# Tuning a minibinder against a bacterial OB-fold protein

The target is a bacterial OB-fold domain-containing protein from an unclassified Herbaspirillum.

Target sequence: MIKIPALLGMTLVLLAGQAVAQYTGPSQNPAITDVARASKSADKSQVLLEGLLVSKVRDEHYIFQDYTGAIEVEIDHKRFPTTPVSEKTRVRLQGEVDKDFGSNATIDVKQVTVLQ

Starting binder: SIAAFLSQEDDYRKLLIKLRMKLRKLQMMLAQAKAMPGGGSPAKQLLEAQIRQQMQKKKAEIVEAKRQLALVMAARRALEAQ

Here is the predicted structure of the unmutated complex.
Amino acid sequence: MIKIPALLGMTLVLLAGQAVAQYTGPSQNPAITDVARASKSADKSQVLLEGLLVSKVRDEHYIFQDYTGAIEVEIDHKRFPTTPVSEKTRVRLQGEVDKDFGSNATIDVKQVTVLQ
Amino acid sequence: SIAAFLSQEDDYRKLLIKLRMKLRKLQMMLAQAKAMPGGGSPAKQLLEAQIRQQMQKKKAEIVEAKRQLALVMAARRALEAQ
């Protein structure tokens, strides 16, 4: 009695390879663009920050700085740029606020773009 | 692709480690709050309720992350069987 179609396995593969449609126009909830506001924002808030990774504090963790302040960010090694990045290299970080009850906010980085 | 699934599985496994650590921290915070003087005071009760609410949110996030990891693993294994 064969009730499990092979199509289910093929469907899962196709779904895994399919891009989710994205809205590319203006948003009423734009990403937060500076560290000071990110530090005060709710957990999961979207951020798009430009500045410098001024130091590495431990594996996959850096201090990111812009003109408004500094914040700890987490960048998985598979997302870190393959080109050299120093404390003088400007980067754009896309990610989200990670804020625990009773703790300082950090940024979980989803994408790093080297500027200039 | 297989590599994309493996990268997603890695993301979910690391997320689960992080969420479990956050839940453990909340459990310790709850124990500390219970040990505070002031027994049945409204302020103490509110603090404990807030910590318990955060714990429930983390437990729900863990359940969802486990579900997503299982789905990605099943998809990868199905592709490998082709």

Every structure here is computed, and every effect on binding is a prediction drawn from the modelled interface, not a measurement.

## 1. Does predicted binding rise after K14M + L26Y?

On the binder's first helix, Lys14 forms a salt bridge with the target's Asp76, while Leu26 only grazes the target's Phe101.

No, predicted binding falls sharply. Tyr26 packs against Phe101 and hydrogen-bonds to its backbone, but Met14 finds no lasting partner. The binder shifts, and its Lys18 loses a bridge to the target's Asp108. The lost charge pairs probably outweigh the new packing.

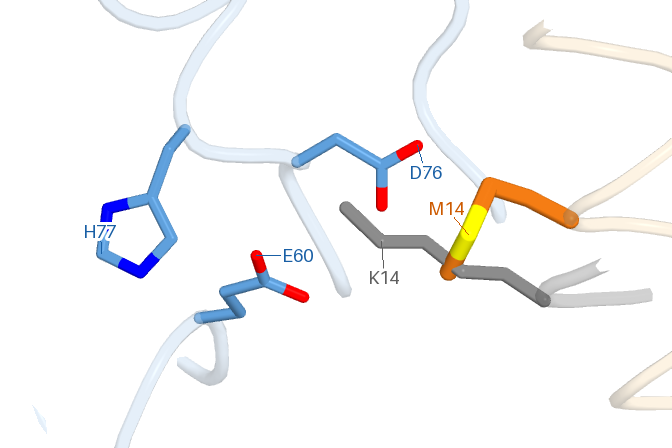
K14M near the target's Glu60, Asp76 and His77, with the old side chain in gray, the new one in orange and target residues in blue. Dashes in these pictures mark polar contacts in a single prediction; the text follows the consensus of the predictions, so the two can differ.

## 2. How would S7D + Q54H change modelled engagement?

The binder's Ser7 brushes the target's Lys78. Gln54, on the binder's second helix, rests against the target's Phe101.

Predicted engagement is essentially unchanged, so the starting design remains the running best. Asp7 makes a salt bridge with Lys78, and His54 keeps the Phe101 contact. The binder's Asp10 and Asp11 already pair with that lysine, so a third acid may add little.

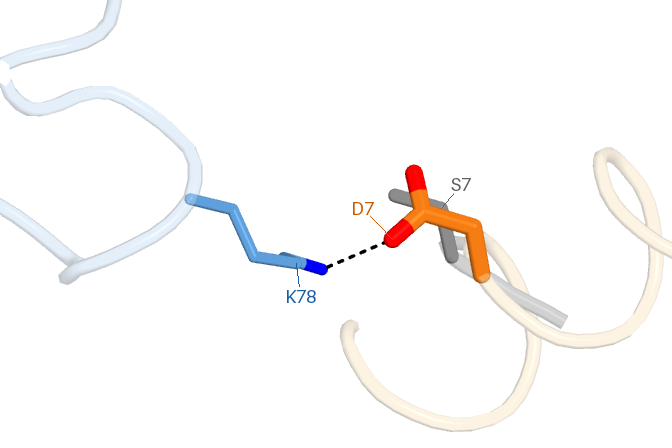
S7D beside the target's Lys78.

## 3. Does K22N + I51R + Q82F impair predicted binding?

The binder's Lys22 bridges the target's Asp98 and Asp100. Ile51 lies at the edge of the target's Phe101, and the binder's terminal Gln82 has no regular contact.

Yes, predicted binding is badly impaired, and no reliable complex emerges. Neutral asparagine cannot replace two salt bridges, though putting arginine beside the Phe101 ring could also contribute.

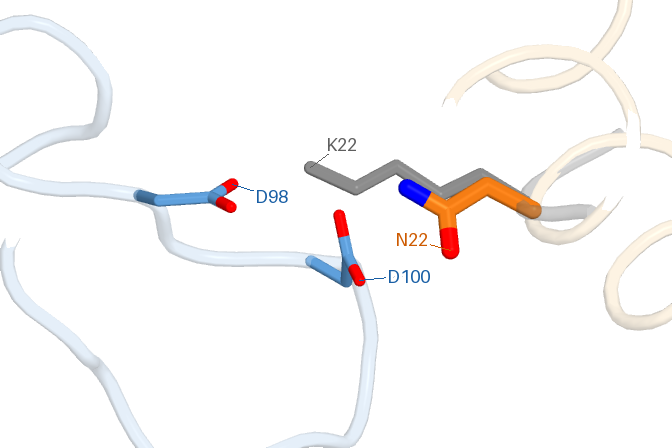
K22N overlaid on the earlier pose, with the target's Asp98 and Asp100.

## 4. Could S7T + K18Q + K58R give a tighter predicted hold?

The binder's Lys18 pairs with three target acids: Glu74, Asp98 and Asp108. Its Ser7 and Lys58 only skim the target's Lys78 and Asp100, respectively.

No, the predicted hold is far looser, with no dependable placement. Two of the changes are conservative, so suspicion falls on Gln18, which leaves the acidic cluster without its countercharge.

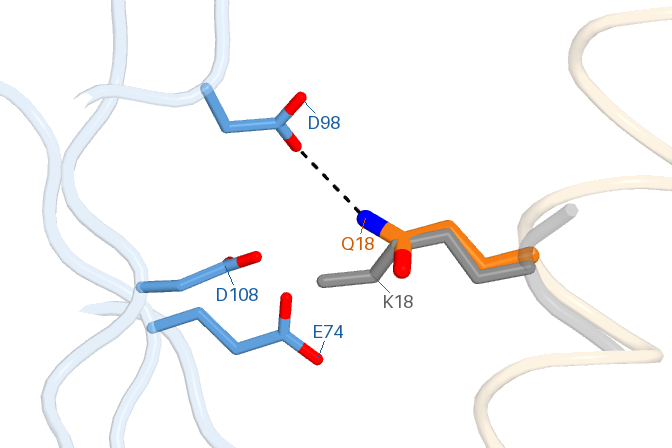
K18Q among the target's Glu74, Asp98 and Asp108.

## 5. Is L47V + Q50Y + L79A bad news for modelled binding?

On the binder's second helix, Leu47 and Gln50 both pack against the target's Phe101. Leu79 sits outside the interface.

Yes, predicted binding drops. Tyr50 still meets Phe101, but the shorter Val47 does not, and the binder's Gln54 loses touch with it too. Ala79 stays uninvolved. A new bridge from the binder's Lys14 to the target's Glu60 apparently cannot make up for the thinner packing.

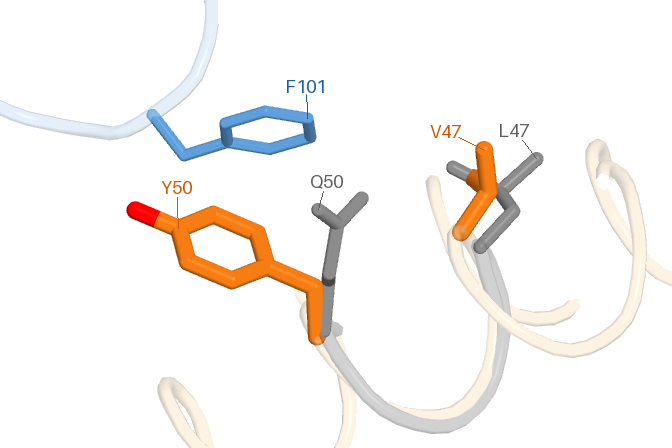
Q50Y + L47V around the target's Phe101.

## 6. What does D10Q + D11S do to predicted affinity?

The binder's Asp10 and Asp11 both bridge the target's Lys78, and Asp11 also reaches Arg79. Both sit near the target's like-charged Asp76.

Predicted affinity is greatly reduced. Gln10 loses contact, Ser11 keeps only a hydrogen bond to Lys78, and the binder shifts, its Lys14 picking up the target's Glu60. The lost bridges seem to matter more than any repulsion from Asp76.

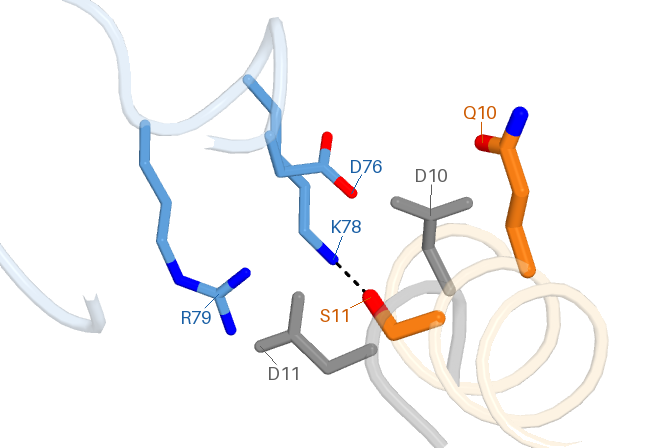
D11S + D10Q facing the target's Asp76, Lys78 and Arg79.

## 7. Does predicted binding rise after F5M + K18E + L79F?

The binder's Phe5 leans on the target's Ala16, Lys18 occupies the target's acidic cluster, and Leu79 has no partner.

No, it falls steeply, and the prediction settles on no clear pose. The likeliest cause is Glu18, which would put a negative charge among three acids.

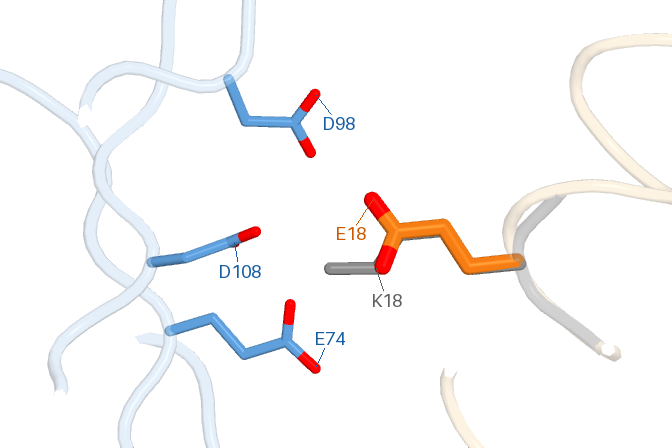
K18E overlaid on the earlier pose, with the target's Glu74, Asp98 and Asp108.

## 8. How would D11L + K14H + A75V change modelled engagement?

The binder's Asp11 pairs with the target's Lys78 and Arg79, and Lys14 with the target's Asp76. The binder's Ala75 is away from the interface.

Predicted engagement weakens drastically, leaving the placement uncertain. Leucine is uncharged and histidine mostly so, which probably undoes the pairing on both sides of this patch.

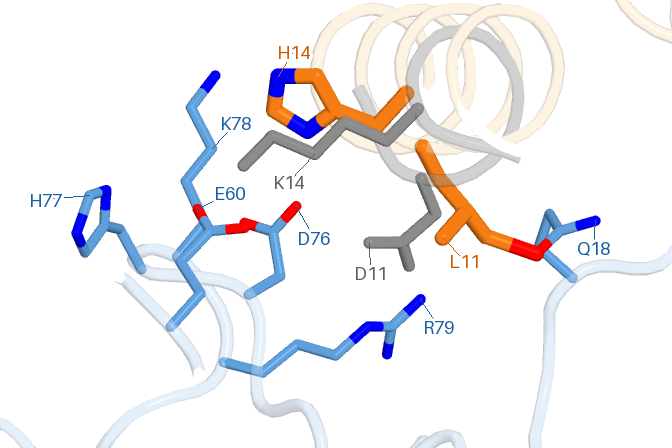
D11L + K14H near the target's Asp76, His77, Lys78 and Arg79.

## 9. Does D11N + K18F + E61N impair predicted binding?

The binder's Asp11 and Lys18 serve the target's basic pair and acidic cluster, respectively. Its Glu61 just reaches the target's Lys44.

Yes, severely: the modelled complex has no trustworthy arrangement. Asparagine keeps aspartate's shape without its charge, and phenylalanine is a poor partner for carboxylates. Either could explain the loss.

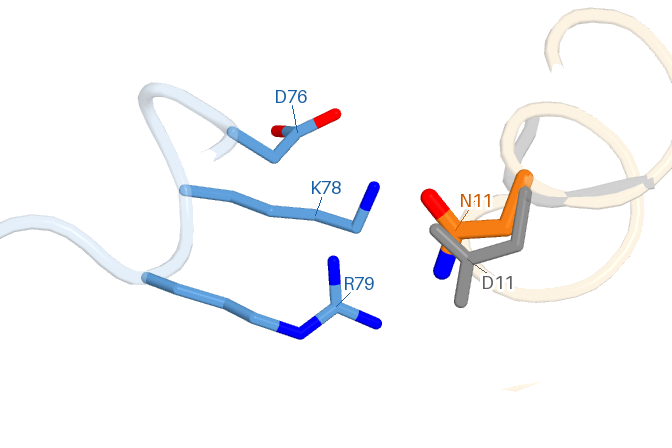
D11N overlaid on the earlier pose, with the target's Asp76, Lys78 and Arg79.

## 10. Could S7W + Q54H give a tighter predicted hold?

The binder's small Ser7 makes little contact with the target's Lys78, while Gln54 lies against the target's Phe101.

Yes, the predicted hold is tighter, and this becomes the running best. The pose adjusts, with Trp7 packing on Lys78 and His54 on Phe101. Trial 2 also had His54, so the advantage over that variant comes from tryptophan replacing aspartate. A broad ring probably suits the lysine's long hydrocarbon stem and may attract its charged tip.

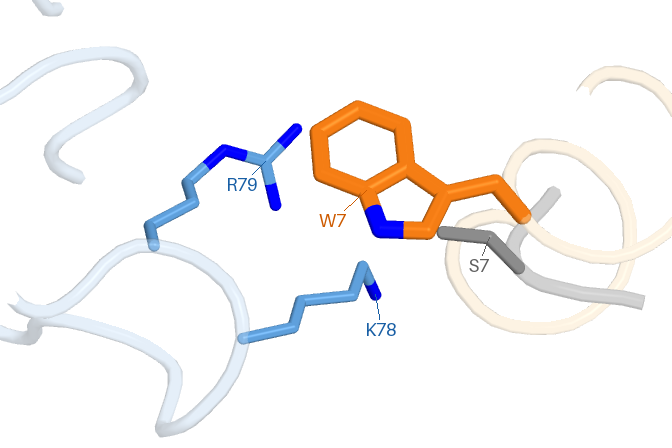
S7W beside the target's Lys78 and Arg79.

## 11. Is K14R + K22N + E61Q bad news for modelled binding?

The binder's Lys14 bridges the target's Asp76, and Lys22 bridges Asp98 and Asp100. The binder's Glu61 now sits near the target's like-charged Asp43.

Yes, predicted binding declines. Arg14 bridges both Glu60 and Asp76 on the target, Gln61 makes no contact, and Asn22 keeps only a hydrogen bond to Asp100. As the binder shifts, its Lys58 pairs with Asp100, but its Leu47 and Gln50 leave the target's Phe101. The new bridges apparently do not offset these losses.

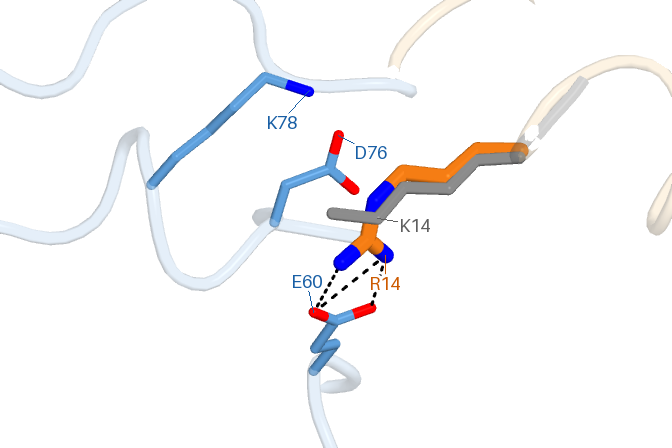
K14R with the target's Glu60, Asp76 and Lys78, the old binder overlaid on the new pose.

## 12. What does F5L + W7D + E48I do to predicted affinity?

The binder's Trp7 packs on the target's Lys78. In the running best, neither Phe5 nor Glu48 consistently touches the target.

Predicted affinity goes down. The pose moves and Asp7 bridges Lys78, while Leu5 and Ile48 remain unengaged. As in trials 2 and 10, a ring seems more useful here than another acid.

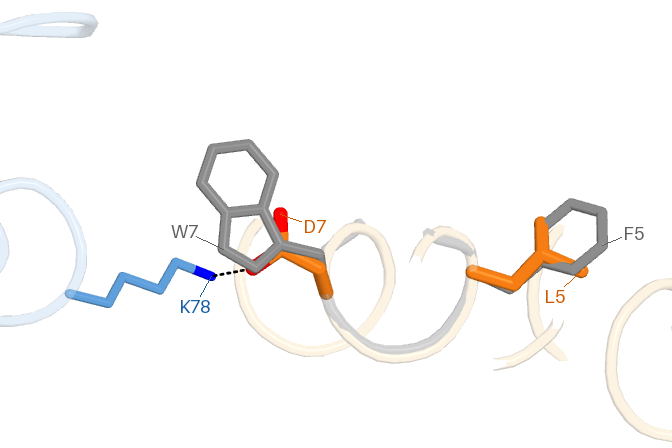
W7D + F5L with the target's Lys78, the old binder overlaid on the new pose.

## 13. Does predicted binding rise after F5L + Y12F + L16I?

Phe5, Tyr12 and Leu16 all lie on the binder's first helix without a stable target contact.

No, predicted binding stays about flat, and the running best is kept. The pose shifts, but none of the replacements engages the target. This also suggests that F5L was not the main problem in trial 12.

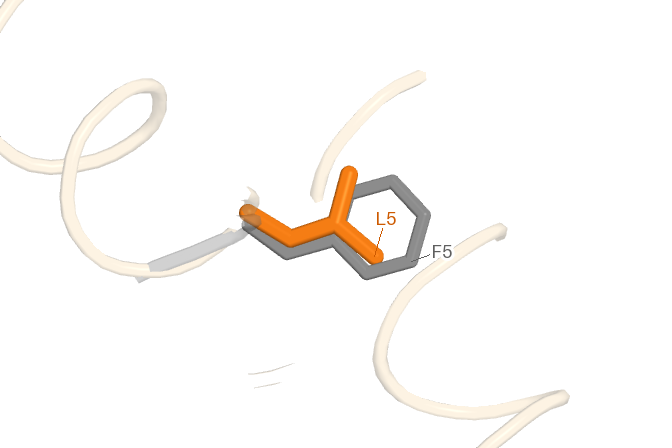
F5L with the old binder overlaid on the new pose and no target residue close enough to draw.

## 14. How would W7S + H54Q + R77K change modelled engagement?

The binder's Trp7 and His54 rest on the target's Lys78 and Phe101, respectively. The binder's Arg77 has no partner.

Predicted engagement weakens. The pose moves, and Ser7 hardly reaches Lys78. Gln54 still packs on Phe101 and the binder's Lys77 stays free, so the missing ring at position 7 is the most plausible cause.

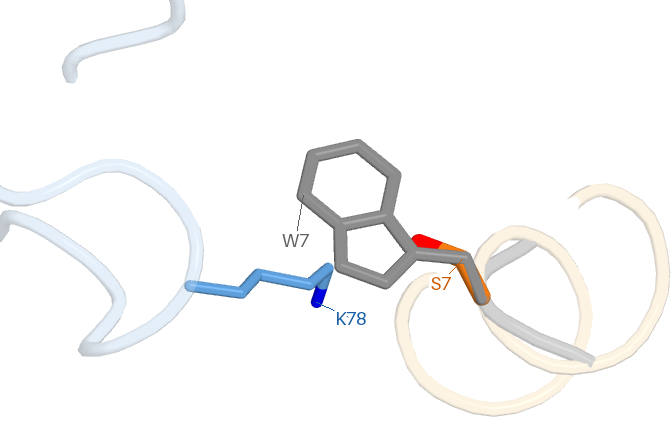
W7S with the target's Lys78, the old binder overlaid on the new pose.

## 15. Does K22F + L47I + E61H impair predicted binding?

The binder's Lys22 pairs with the target's Asp98 and Asp100. Its Leu47 packs on the target's Phe101, and its Glu61 lies near the target's Asp43.

Yes, predicted binding suffers heavily, with no convincing pose. Phe22 cannot form salt bridges, which probably matters most, although a reshaped side chain at 47 may add to the damage.

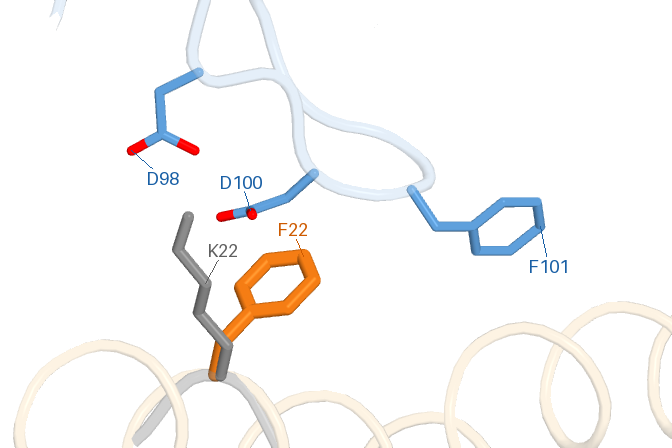
K22F overlaid on the earlier pose, with the target's Asp98, Asp100 and Phe101.

## 16. Could W7F + Y12W + K25R give a tighter predicted hold?

The binder's Trp7 covers the target's Lys78, while Tyr12 and Lys25 make no lasting contact.

Yes, the predicted hold tightens, giving a new running best. In the adjusted pose, Phe7 packs against both Lys78 and Arg79, and Arg25 hydrogen-bonds to the backbone of the target's Phe101. Trp12 stays off the target. Both new contacts could help, but the three changes cannot be credited separately.

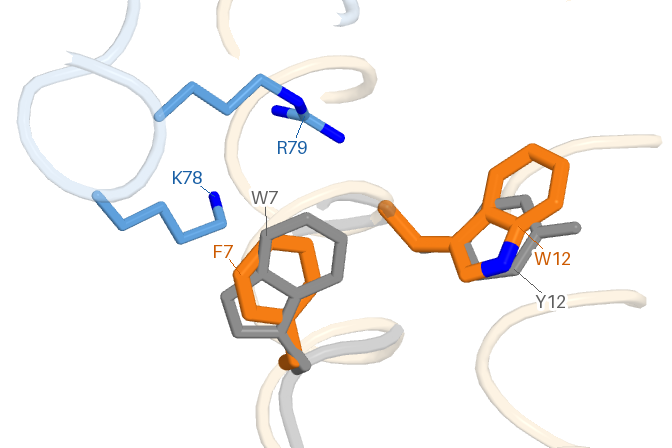
W7F + Y12W with the target's Lys78 and Arg79.

## 17. Is D11Y + K22Y bad news for modelled binding?

The binder's Asp11 bridges the target's Lys78 and Arg79, and its Lys22 bridges the target's Asp98 and Asp100.

Yes, predicted binding is far poorer, and the binder cannot be placed reliably. Rings help at position 7, but here they displace charged partners, probably too many for tyrosine's packing to replace.

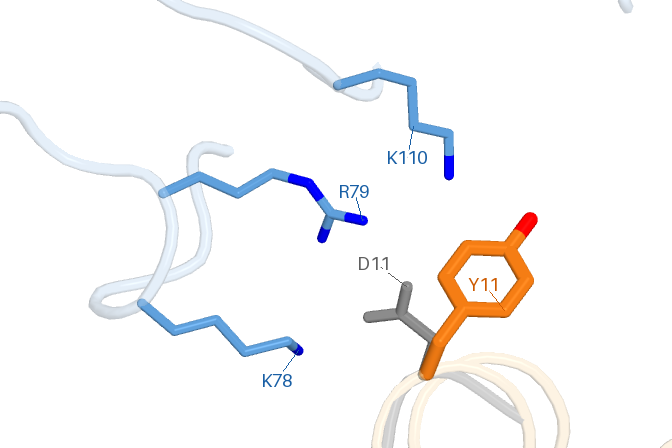
D11Y overlaid on the earlier pose, with the target's Lys78, Arg79 and Lys110.

## What this target wants from a binder

The best design overall comes from trial 16 and carries S7F + Y12W + K25R + Q54H relative to the start. Its modelled interface is confident, and its predicted binding is far better than the starting design's.

Final binder: SIAAFLFQEDDWRKLLIKLRMKLRRLQMMLAQAKAMPGGGSPAKQLLEAQIRQHMQKKKAEIVEAKRQLALVMAARRALEAQ

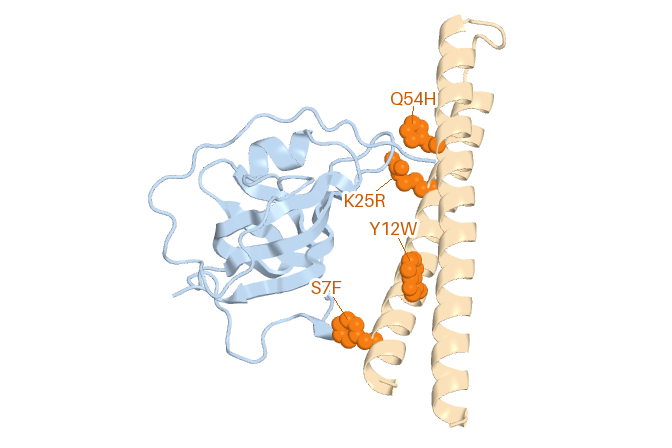
The final complex, with the target in pale blue, the binder in pale orange and side chains that differ from the start as orange spheres.

The predictions favor matched charges along the binder's first helix. Asp10 and Asp11 meet the target's Lys78, with Asp11 also reaching Arg79. Lys14 meets the target's Asp76, Lys18 its Glu74, Asp98 and Asp108, and Lys22 its Asp98 and Asp100.

They also favor packing at both ends of that charged stripe. At one end, binder position 7 does best with an aromatic ring against the target's Lys78. At the other, the binder's Leu26, Met29, Leu47, Gln50, Ile51 and His54 surround the target's Phe101, while Arg25 hydrogen-bonds to its backbone.

The predictions argue against neutralizing or reversing the charges at binder positions 10, 11, 14, 18 and 22. Every variant that does so fares worse, though always alongside other changes. They also discourage thinning the packing around Phe101, or giving up the ring at position 7 for one more salt bridge.